Reading a nanobody interface with transcription factor E

The target is transcription factor E from the archaeon Methanocaldococcus jannaschii, a protein that assists the start of transcription. The site is mostly helical, bringing together residues from near both ends of the chain and from its middle. Its surface mixes acidic side chains with leucines and phenylalanines.

Target sequence: MLNDPLVQEVLFNIFEGDEKGFEVIDVLLEKGETTEEEIAKELGVKLNVVRKLLYKLYDARLVDYKRWKDEDTNWYSYTWLPTLEKLPYVVKKKINELIKDLEKKLEFEKNNMFFFCPNCNVRFTFEEAMDYGFSCPGCGNMLQEFDNSELIKDLEEQIKFLKEELKNNPFLK

Starting nanobody sequence: QLQLVESGGGLVQAGGSMRLSCAASRNIILRTMGWHRQAPGKQRELVAKIGVTSTIYADSVKGRFTISRDNTKNTVYLQMNSLKVEDTAVYYCAASLLAGEDSYWGQGTQVTVSS

Co-folded model of the target and the binder:
């Protein structure tokens, strides 16, 4: 499950690129329920690094916490536990969100006509180009019609790939 | 973070061929990969992109350049044939995030085409 490239990419995105998040998951799986202090000790990292990663995991519903009152100190203590049985759902949700974003981009591309400046390599919708009098606002060169058919084909293929992963990937069922 | 390392650049005569490689530090299965280039005095421009199997090429390189990928080696290639002096540029490998714009870039490799 965790070694699946799709699952790893979704987790990498949840951690916003901080690969220590995988190590946090590993400690939680090994210990089951533990404190952020124990995780930080095990990994040899600062507490705030662990806390940020735990909050990202919590927001993604991959961990939960328990609170209890220490009768000796009268302080509240927190332990964290993995809820990785939700991982297939979390990954599916992220993939569906990605499909939605791609479908929105695809709709935008299909429903618009585009122009571009070959000098500046920037693209404009028809409406934007018309507002500029079909002259590039950056360099003044005349804007040229942009054929976005290959971009549309690429977006369609990305959507198809992700939908097929939802249907066929055994870790998502 | 994802690191991208380009190789294969250098000096080549017009009409010649060259193959660029881009090695990624992590799997690239969900990423759209691409090559961009920046010639002296010009803005960076897209050369080629590759998704799952679909490819996009700049008009200036269609029929001469071929992008490909090997996900088992986390590597992307750009085969450049029939090179022209105007192909002289620094070539950058790029990778998107999931469904995003290009977000990770290599340091670039110089390609110089002499007449």
């Amino acid at each position: 499950m965790l070694n699946d490239p799709l699952v790893q990419e979704v987790l990498f995105n949840i951690f916003e690129g901080d690969e220590k998040g995988f190590e946090v998951i590993d400690v939680l799986l090994e210990k089951g329920e533990t404190t952020e202090e124990e995780i930080a000790k095990e990994l040899g990292v600062k507490l705030n690094v662990v806390r940020k990663l735990l909050y990202k995991l919590y927001d993604a519903r991959l961990v939960d916490y328990k609170r209890w009152k220490d009768e000796d100190t009268n302080w509240y203590s927190y332990t964290w536990l993995p809820t990785l049985e939700k991982l297939p759902y979390v990954v599916k949700k992220k993939i569906n969100e990605l499909i939605k974003d791609l479908e929105k981009k695809l709709e935008f591309e299909k429903n618009n006509m585009f122009f571009f400046c070959p000098n500046c390599n920037v693209r404009f919708t028809f409406e934007e180009a018309m507002d500029y009098g079909f002259s590039c606002p950056g360099c003044g060169n005349m804007l040229q019609e942009f054929d976005n058919s290959e971009l549309i084909k690429d977006l369609e293929e990305q959507i198809k790939f992700l939908k097929e992963e939802l249907k066929n990937n055994p870790f998502l069922k | 973070q994802l690191q991208l390392v380009e190789s294969g650049g250098g000096l080549v005569q017009a009409g010649g061929s060259m193959r660029l490689s881009c090695a990624a530090s992590r799997n690239i299965i969900l990423r759209t990969m691409g090559w961009h280039r920046q010639a002296p005095g010009k803005q960076r421009e897209l050369v080629a992109k590759i998704g799952v199997t679909s490819t996009i090429y700049a008009d200036s390189v269609k029929g001469r350049f071929t992008i490909s990928r090997d996900n088992t080696k986390n590597t992307v290639y750009l085969q450049m044939n029939s090179l022209k002096v105007e192909d002289t540029a620094v070539y950058y490998c790029a990778a998107s995030l999931l469904a995003g714009e290009d977000s990770y870039w290599g340091q670039g490799t110089q390609v110089t085409v002499s007449s």

Residues are numbered sequentially along each chain, not by an antibody scheme. Every structure and outcome here is computed, with a model's assessment of the interface standing in for an experiment. Each candidate adds a mutation to the template, meaning the best design so far, and is compared with it. The nanobody's binding loops are called CDR1, CDR2 and CDR3.

What happens when the starting nanobody takes the mutation arginine 26 to valine, in CDR1?

Prediction: The candidate underperforms in silico and is set aside. Arg26 lies against target Phe12 and forms a salt bridge, a pairing of opposite charges, with target Glu19. With valine, the model cannot place the nanobody reliably. A short, neutral side chain probably lacks both the reach and the charge for this spot.

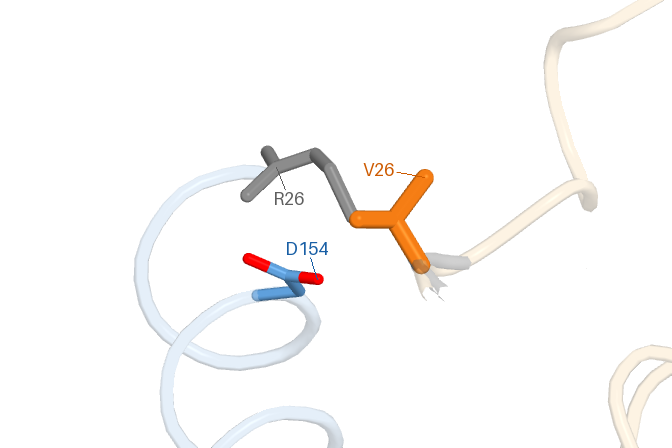
Arginine 26 to valine is shown with the old binder overlaid on the new pose, the old side chain gray, the new one orange and target Asp154 blue. Here and below, any dashes link polar atoms that lie close in one sampled model; a bond that most other predictions lack is treated as absent in the text.

How does leucine 98 to phenylalanine, in CDR3, fare?

Prediction: It is predicted to diminish binding, so the starting design remains the template. Binder Leu98 has no consistent target partner here, and phenylalanine leaves the binding geometry uncertain. The contacts do not explain the loss.

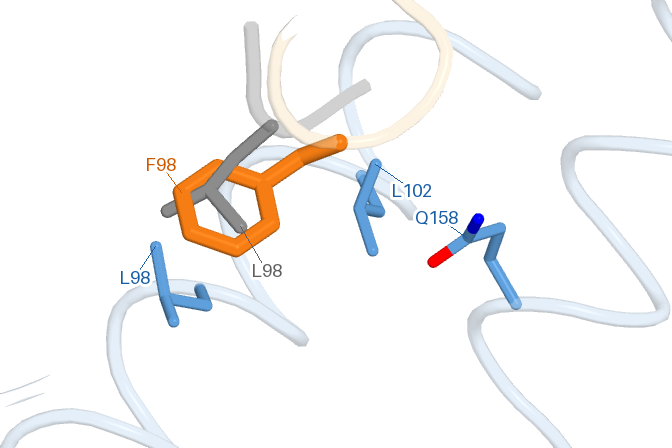
Leucine 98 to phenylalanine appears near target Leu98, Leu102 and Gln158, with the old binder overlaid on the new pose.

What follows from isoleucine 29 to valine, in CDR1?

Prediction: This candidate is predicted to bind far more tightly and becomes the template. Ile29 rests on target Pro5, while Val29, one carbon smaller, touches both Pro5 and Phe161. Elsewhere, binder Gln1 meets target Gly17 and binder Val52 meets target Gln158, although binder Ser54 loses its hydrogen bond to target Asp154. The smaller side chain may let the loop settle more snugly while staying hydrophobic.

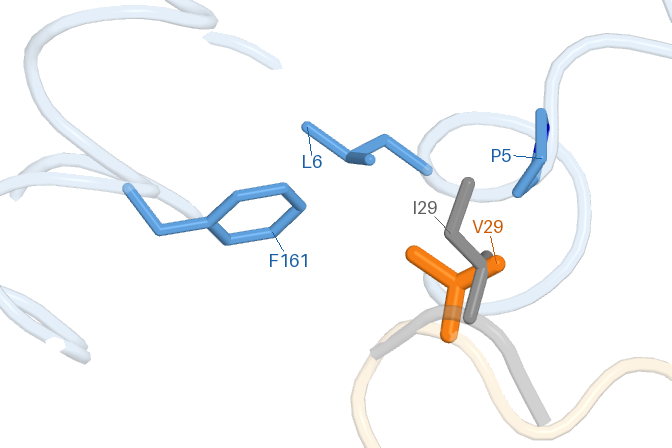
Isoleucine 29 to valine is shown beside target Pro5, Leu6 and Phe161.

With Val29 in place, what does leucine 98 to phenylalanine do?

Prediction: The calculation strongly disfavors it, and leucine stays. In this template, binder Leu98 sits against the target's own Leu98, along with Leu102 and Gln158. Phenylalanine yields no dependable model of the complex, perhaps because its rigid ring does not fit this arrangement of the loop.

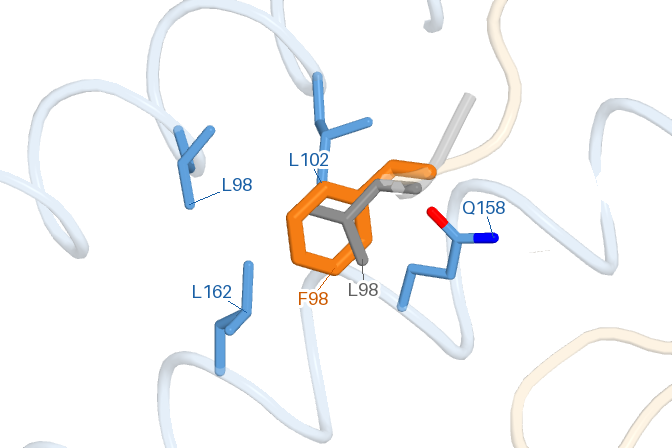
Leucine 98 to phenylalanine is drawn with target Leu98, Leu102, Gln158 and Leu162.

What is the effect of serine 54 to tyrosine, in CDR2?

Prediction: Binding is predicted to be much weaker, and the mutation is dropped. Ser54 nestles against target Asp154 and hydrogen bonds to target Glu157 through both backbone and side chain. With tyrosine, the nanobody's placement becomes unclear, suggesting too little room for a large ring against this helix.

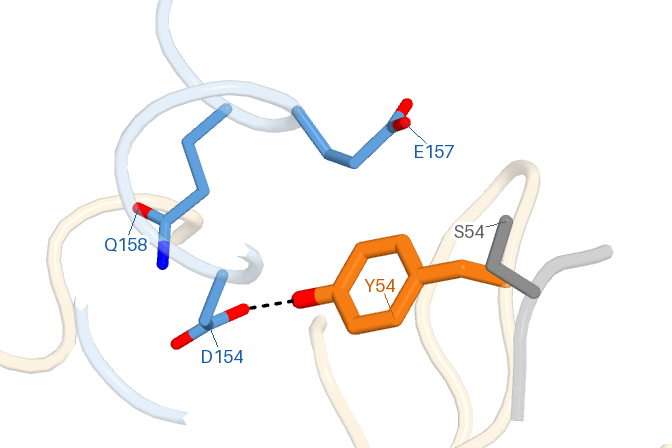
Serine 54 to tyrosine appears with target Asp154, Glu157 and Gln158, the old binder superimposed on the new pose.

How does the template respond to leucine 30 to arginine, in CDR1?

Prediction: The candidate underperforms by a wide margin in silico, so Leu30 is retained. Leucine contacts target Glu9 and Phe161, whereas the arginine variant has no trustworthy docking. Although arginine could in principle pair with the glutamate, hydrophobic contact with Phe161 seems to matter more.

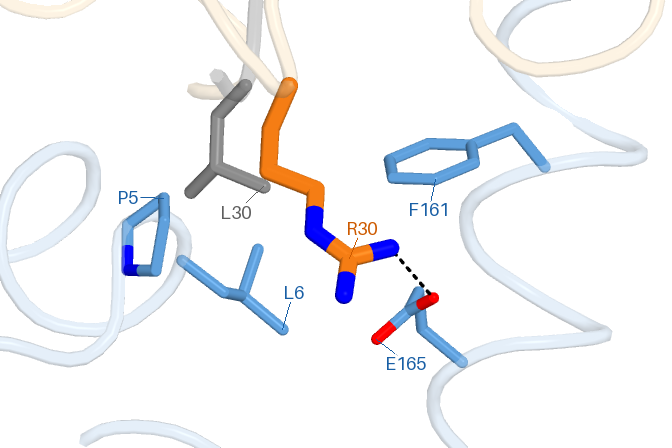
Leucine 30 to arginine appears with target Pro5, Leu6, Phe161 and Glu165, the old binder overlaid on the new pose.

What about serine 54 to phenylalanine, in CDR2?

Prediction: It is predicted to diminish binding sharply, and the template stands. Serine's contacts with target Asp154 and Glu157 give way to an uncertain complex. Phenylalanine is tyrosine without the hydroxyl, so their shared bulk is the likely problem.

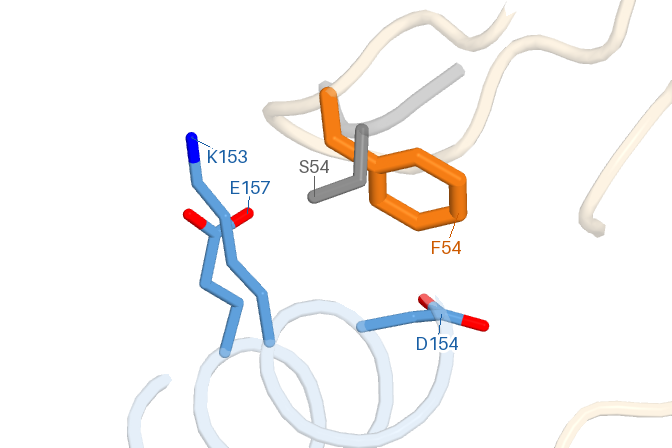
Serine 54 to phenylalanine is shown beside target Lys153, Asp154 and Glu157.

What comes of leucine 98 to serine, in CDR3?

Prediction: This mutation is heavily disfavored by the calculation and is not kept. Leucine leans on target Leu98, Leu102 and Gln158, but with serine the model finds no convincing arrangement. A small polar group is presumably a poor cover for those target leucines.

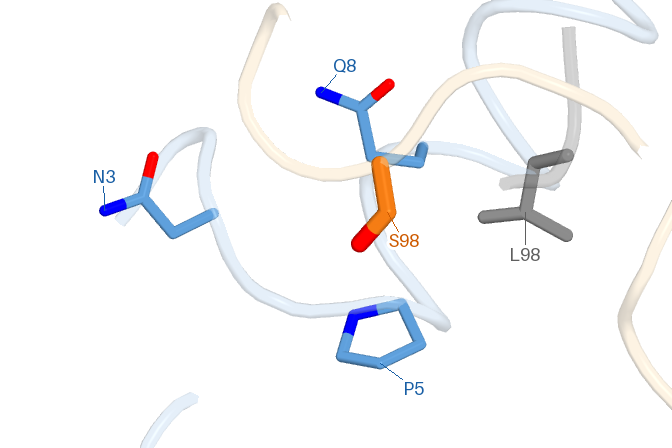
Leucine 98 to serine is drawn near target Asn3, Pro5 and Gln8, with the old binder superimposed on the new pose.

How does serine 54 to alanine, in CDR2, compare with the template?

Prediction: It slightly outperforms the template in silico and is carried forward alongside Val29. Ala54 gives up the side-chain hydrogen bond to target Glu157 but keeps the backbone one, and still touches target Asp154. In CDR3, binder Leu97 gains contact with target Leu98, and binder Leu98 with target Phe161. Taken with the aromatic variants, this suggests that small size matters more than a hydroxyl at position 54.

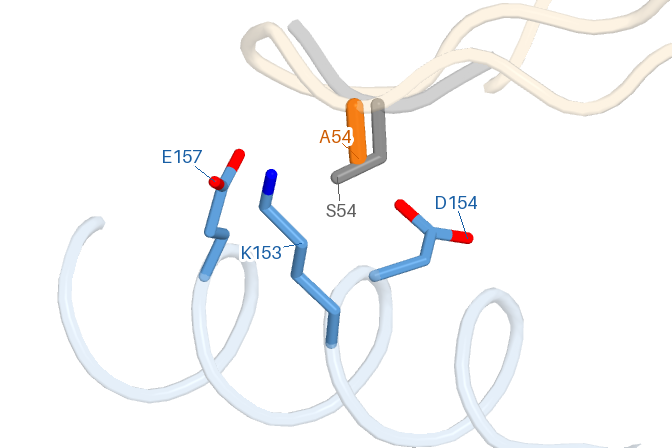
Serine 54 to alanine is shown with target Lys153, Asp154 and Glu157.

What does glycine 51 to histidine do in the same loop?

Prediction: The candidate is predicted to bind far more weakly, so glycine remains. Gly51 only grazes target Asp154, yet histidine leaves the complex poorly defined. Glycine has no side chain and permits unusual backbone angles, so histidine may crowd the interface or reshape the loop.

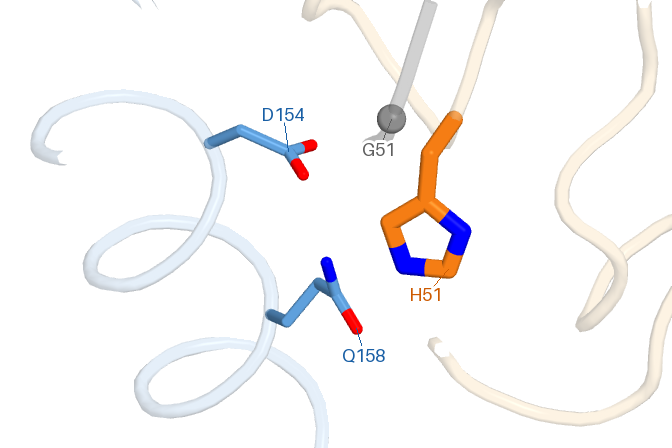
Glycine 51 to histidine appears beside target Asp154 and Gln158.

In CDR1, what is the result of arginine 31 to phenylalanine?

Prediction: The calculation disfavors it by a large margin, and it is discarded. Arg31 makes a salt bridge with target Glu9. Phenylalanine can offer that carboxylate neither a charge nor a hydrogen bond, which may be why no reliable placement emerges.

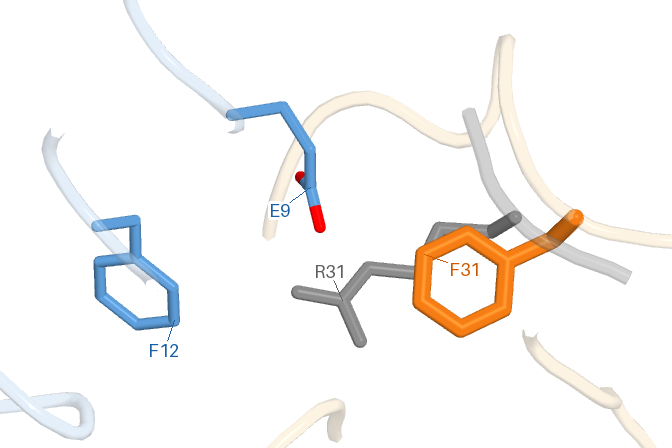
Arginine 31 to phenylalanine is drawn with target Glu9 and Phe12.

And how does arginine 31 to tyrosine fare?

Prediction: It is predicted to diminish binding, leaving Arg31 in the template. Tyr31 touches target Glu9 and hydrogen bonds to it in place of the salt bridge. Binder Glu101 gains a salt bridge with target Lys105, but binder Arg26 loses its own with target Glu19, and the CDR3 contacts that arrived with Ala54 disappear. The hydroxyl appears to replace only part of what arginine's charge provides.

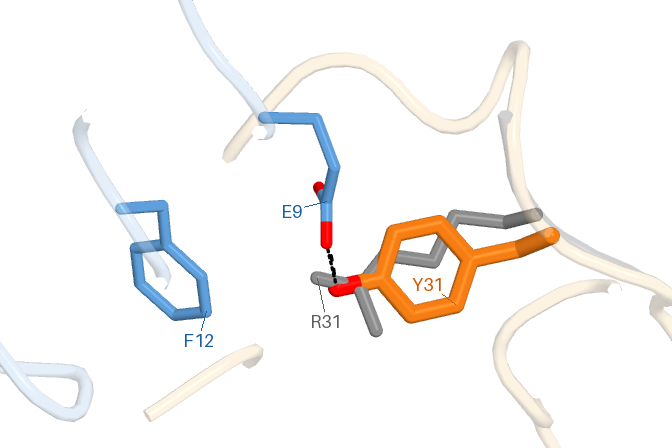
Arginine 31 to tyrosine is shown next to target Glu9 and Phe12.

What happens with threonine 53 to glutamate, in CDR2?

Prediction: This candidate underperforms in silico and is not adopted. Thr53 hydrogen bonds to target Glu157 through backbone and side chain. Glu53 keeps only the backbone bond and brings its negative charge close to that of Glu157, making repulsion a likely cause. Contacts shift elsewhere too: binder Arg26 gains a hydrogen bond to target Gln8, for example, while binder Thr32 loses its bond to target Gln158.

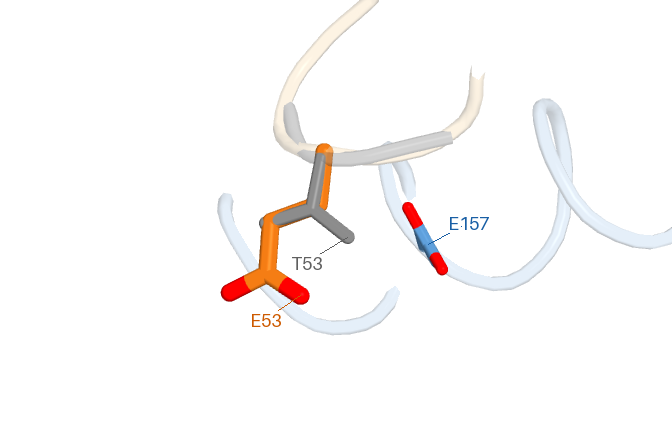
Threonine 53 to glutamate appears alongside target Glu157.

How does the calculation treat leucine 98 to tyrosine, in CDR3?

Prediction: Predicted binding is essentially unchanged, and the template keeps leucine. Binder Leu98 now rests against target Gln158, Phe161 and Leu162, and tyrosine retains Gln158 and Phe161 but not Leu162. New contacts from binder Arg26, Ala54 and Ile56 to target Glu19, Lys153 and Leu151, respectively, may offset that loss.

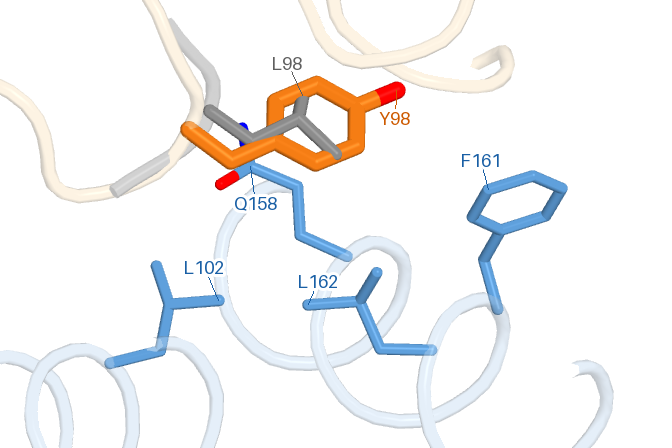
Leucine 98 to tyrosine is drawn among target Leu102, Gln158, Phe161 and Leu162.

With Val29 and Ala54 in place, what does leucine 98 to phenylalanine do?

Prediction: It is predicted to boost binding and joins the template. Phe98 keeps leucine's contacts with target Gln158, Phe161 and Leu162 and also reaches Leu102, a largely hydrophobic setting that suits a nonpolar ring. Binder Arg26 adds a hydrogen bond to target Gln8 and contact with Glu19, while binder Ile56 meets target Leu151.

The same mutation is strongly disfavored in a template that differs only by having Ser54. Its effect therefore depends on a residue in another loop, possibly because Ala54 lets CDR3 sit where the ring can fit.

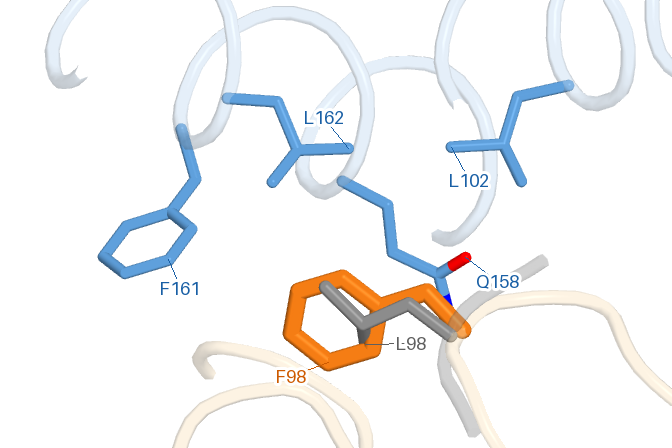
Leucine 98 to phenylalanine is shown among target Leu102, Gln158, Phe161 and Leu162.

What follows from isoleucine 56 to aspartate, in CDR2?

Prediction: The candidate is predicted to bind more weakly, so isoleucine stays. Ile56 lies against target Glu150 and Leu151, while Asp56 makes no lasting contact, plausibly because a negative charge suits neither neighbor. Binder Val52 gains a backbone hydrogen bond to target Asp154, and binder Ala54 touches target Lys153. However, binder Val52 and Phe98 both let go of target Phe161, and binder Leu30 loses target Leu6.

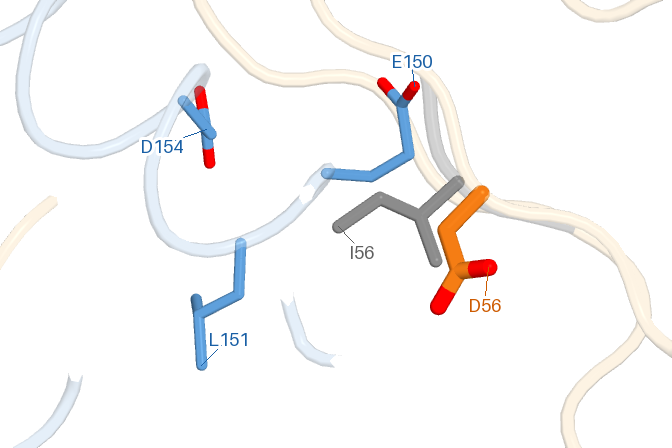
Isoleucine 56 to aspartate appears with target Glu150, Leu151 and Asp154.

What is the effect of arginine 31 to proline, in CDR1?

Prediction: It greatly underperforms in silico, and the template is unchanged. Proline cannot reproduce arginine's salt bridge with target Glu9, and the model is unsure where the nanobody sits. Its ring also restricts the backbone, which could distort the loop.

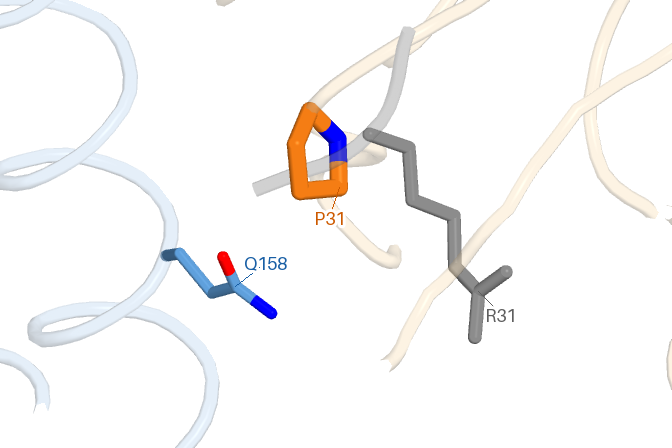
Arginine 31 to proline is shown near target Gln158, with the old binder overlaid on the new pose.

The best design overall combines isoleucine 29 to valine, serine 54 to alanine and leucine 98 to phenylalanine. It is predicted to bind far more tightly than the starting nanobody, and its interface is modelled with confidence.

Final nanobody sequence: QLQLVESGGGLVQAGGSMRLSCAASRNIVLRTMGWHRQAPGKQRELVAKIGVTATIYADSVKGRFTISRDNTKNTVYLQMNSLKVEDTAVYYCAASLFAGEDSYWGQGTQVTVSS

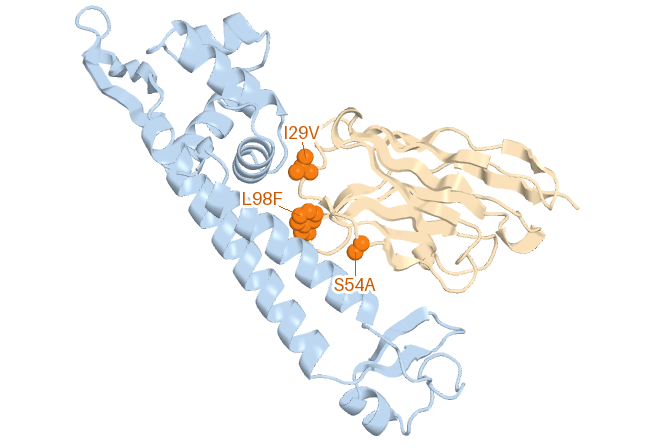
The whole final complex shows the target in pale blue, the binder in pale orange and the side chains that differ from the start as orange spheres.

What, then, does this target want from a binder? In CDR1, the predictions favor hydrophobic side chains at positions 29 and 30, with a compact valine against target Pro5 and Phe161 and a leucine against target Leu6, Glu9 and Phe161. They favor arginine on either side: binder Arg31 pairs with target Glu9, and binder Arg26 hydrogen bonds to target Gln8 while lying along Phe12, Glu19 and Phe22.

In CDR2, which faces an acidic helix, the predictions favor small residues at 51 and 54, a threonine at 53 that hydrogen bonds to target Glu157, and a hydrophobic isoleucine at 56. In CDR3, they favor phenylalanine at 98 against target Leu102, Gln158, Phe161 and Leu162, though among the templates tried only the one with Ala54 benefits.

The calculations argue against bulk at binder positions 51 and 54, negative charge at 53 and 56, arginine at 30, serine at 98, and giving up the arginines at 26 and 31.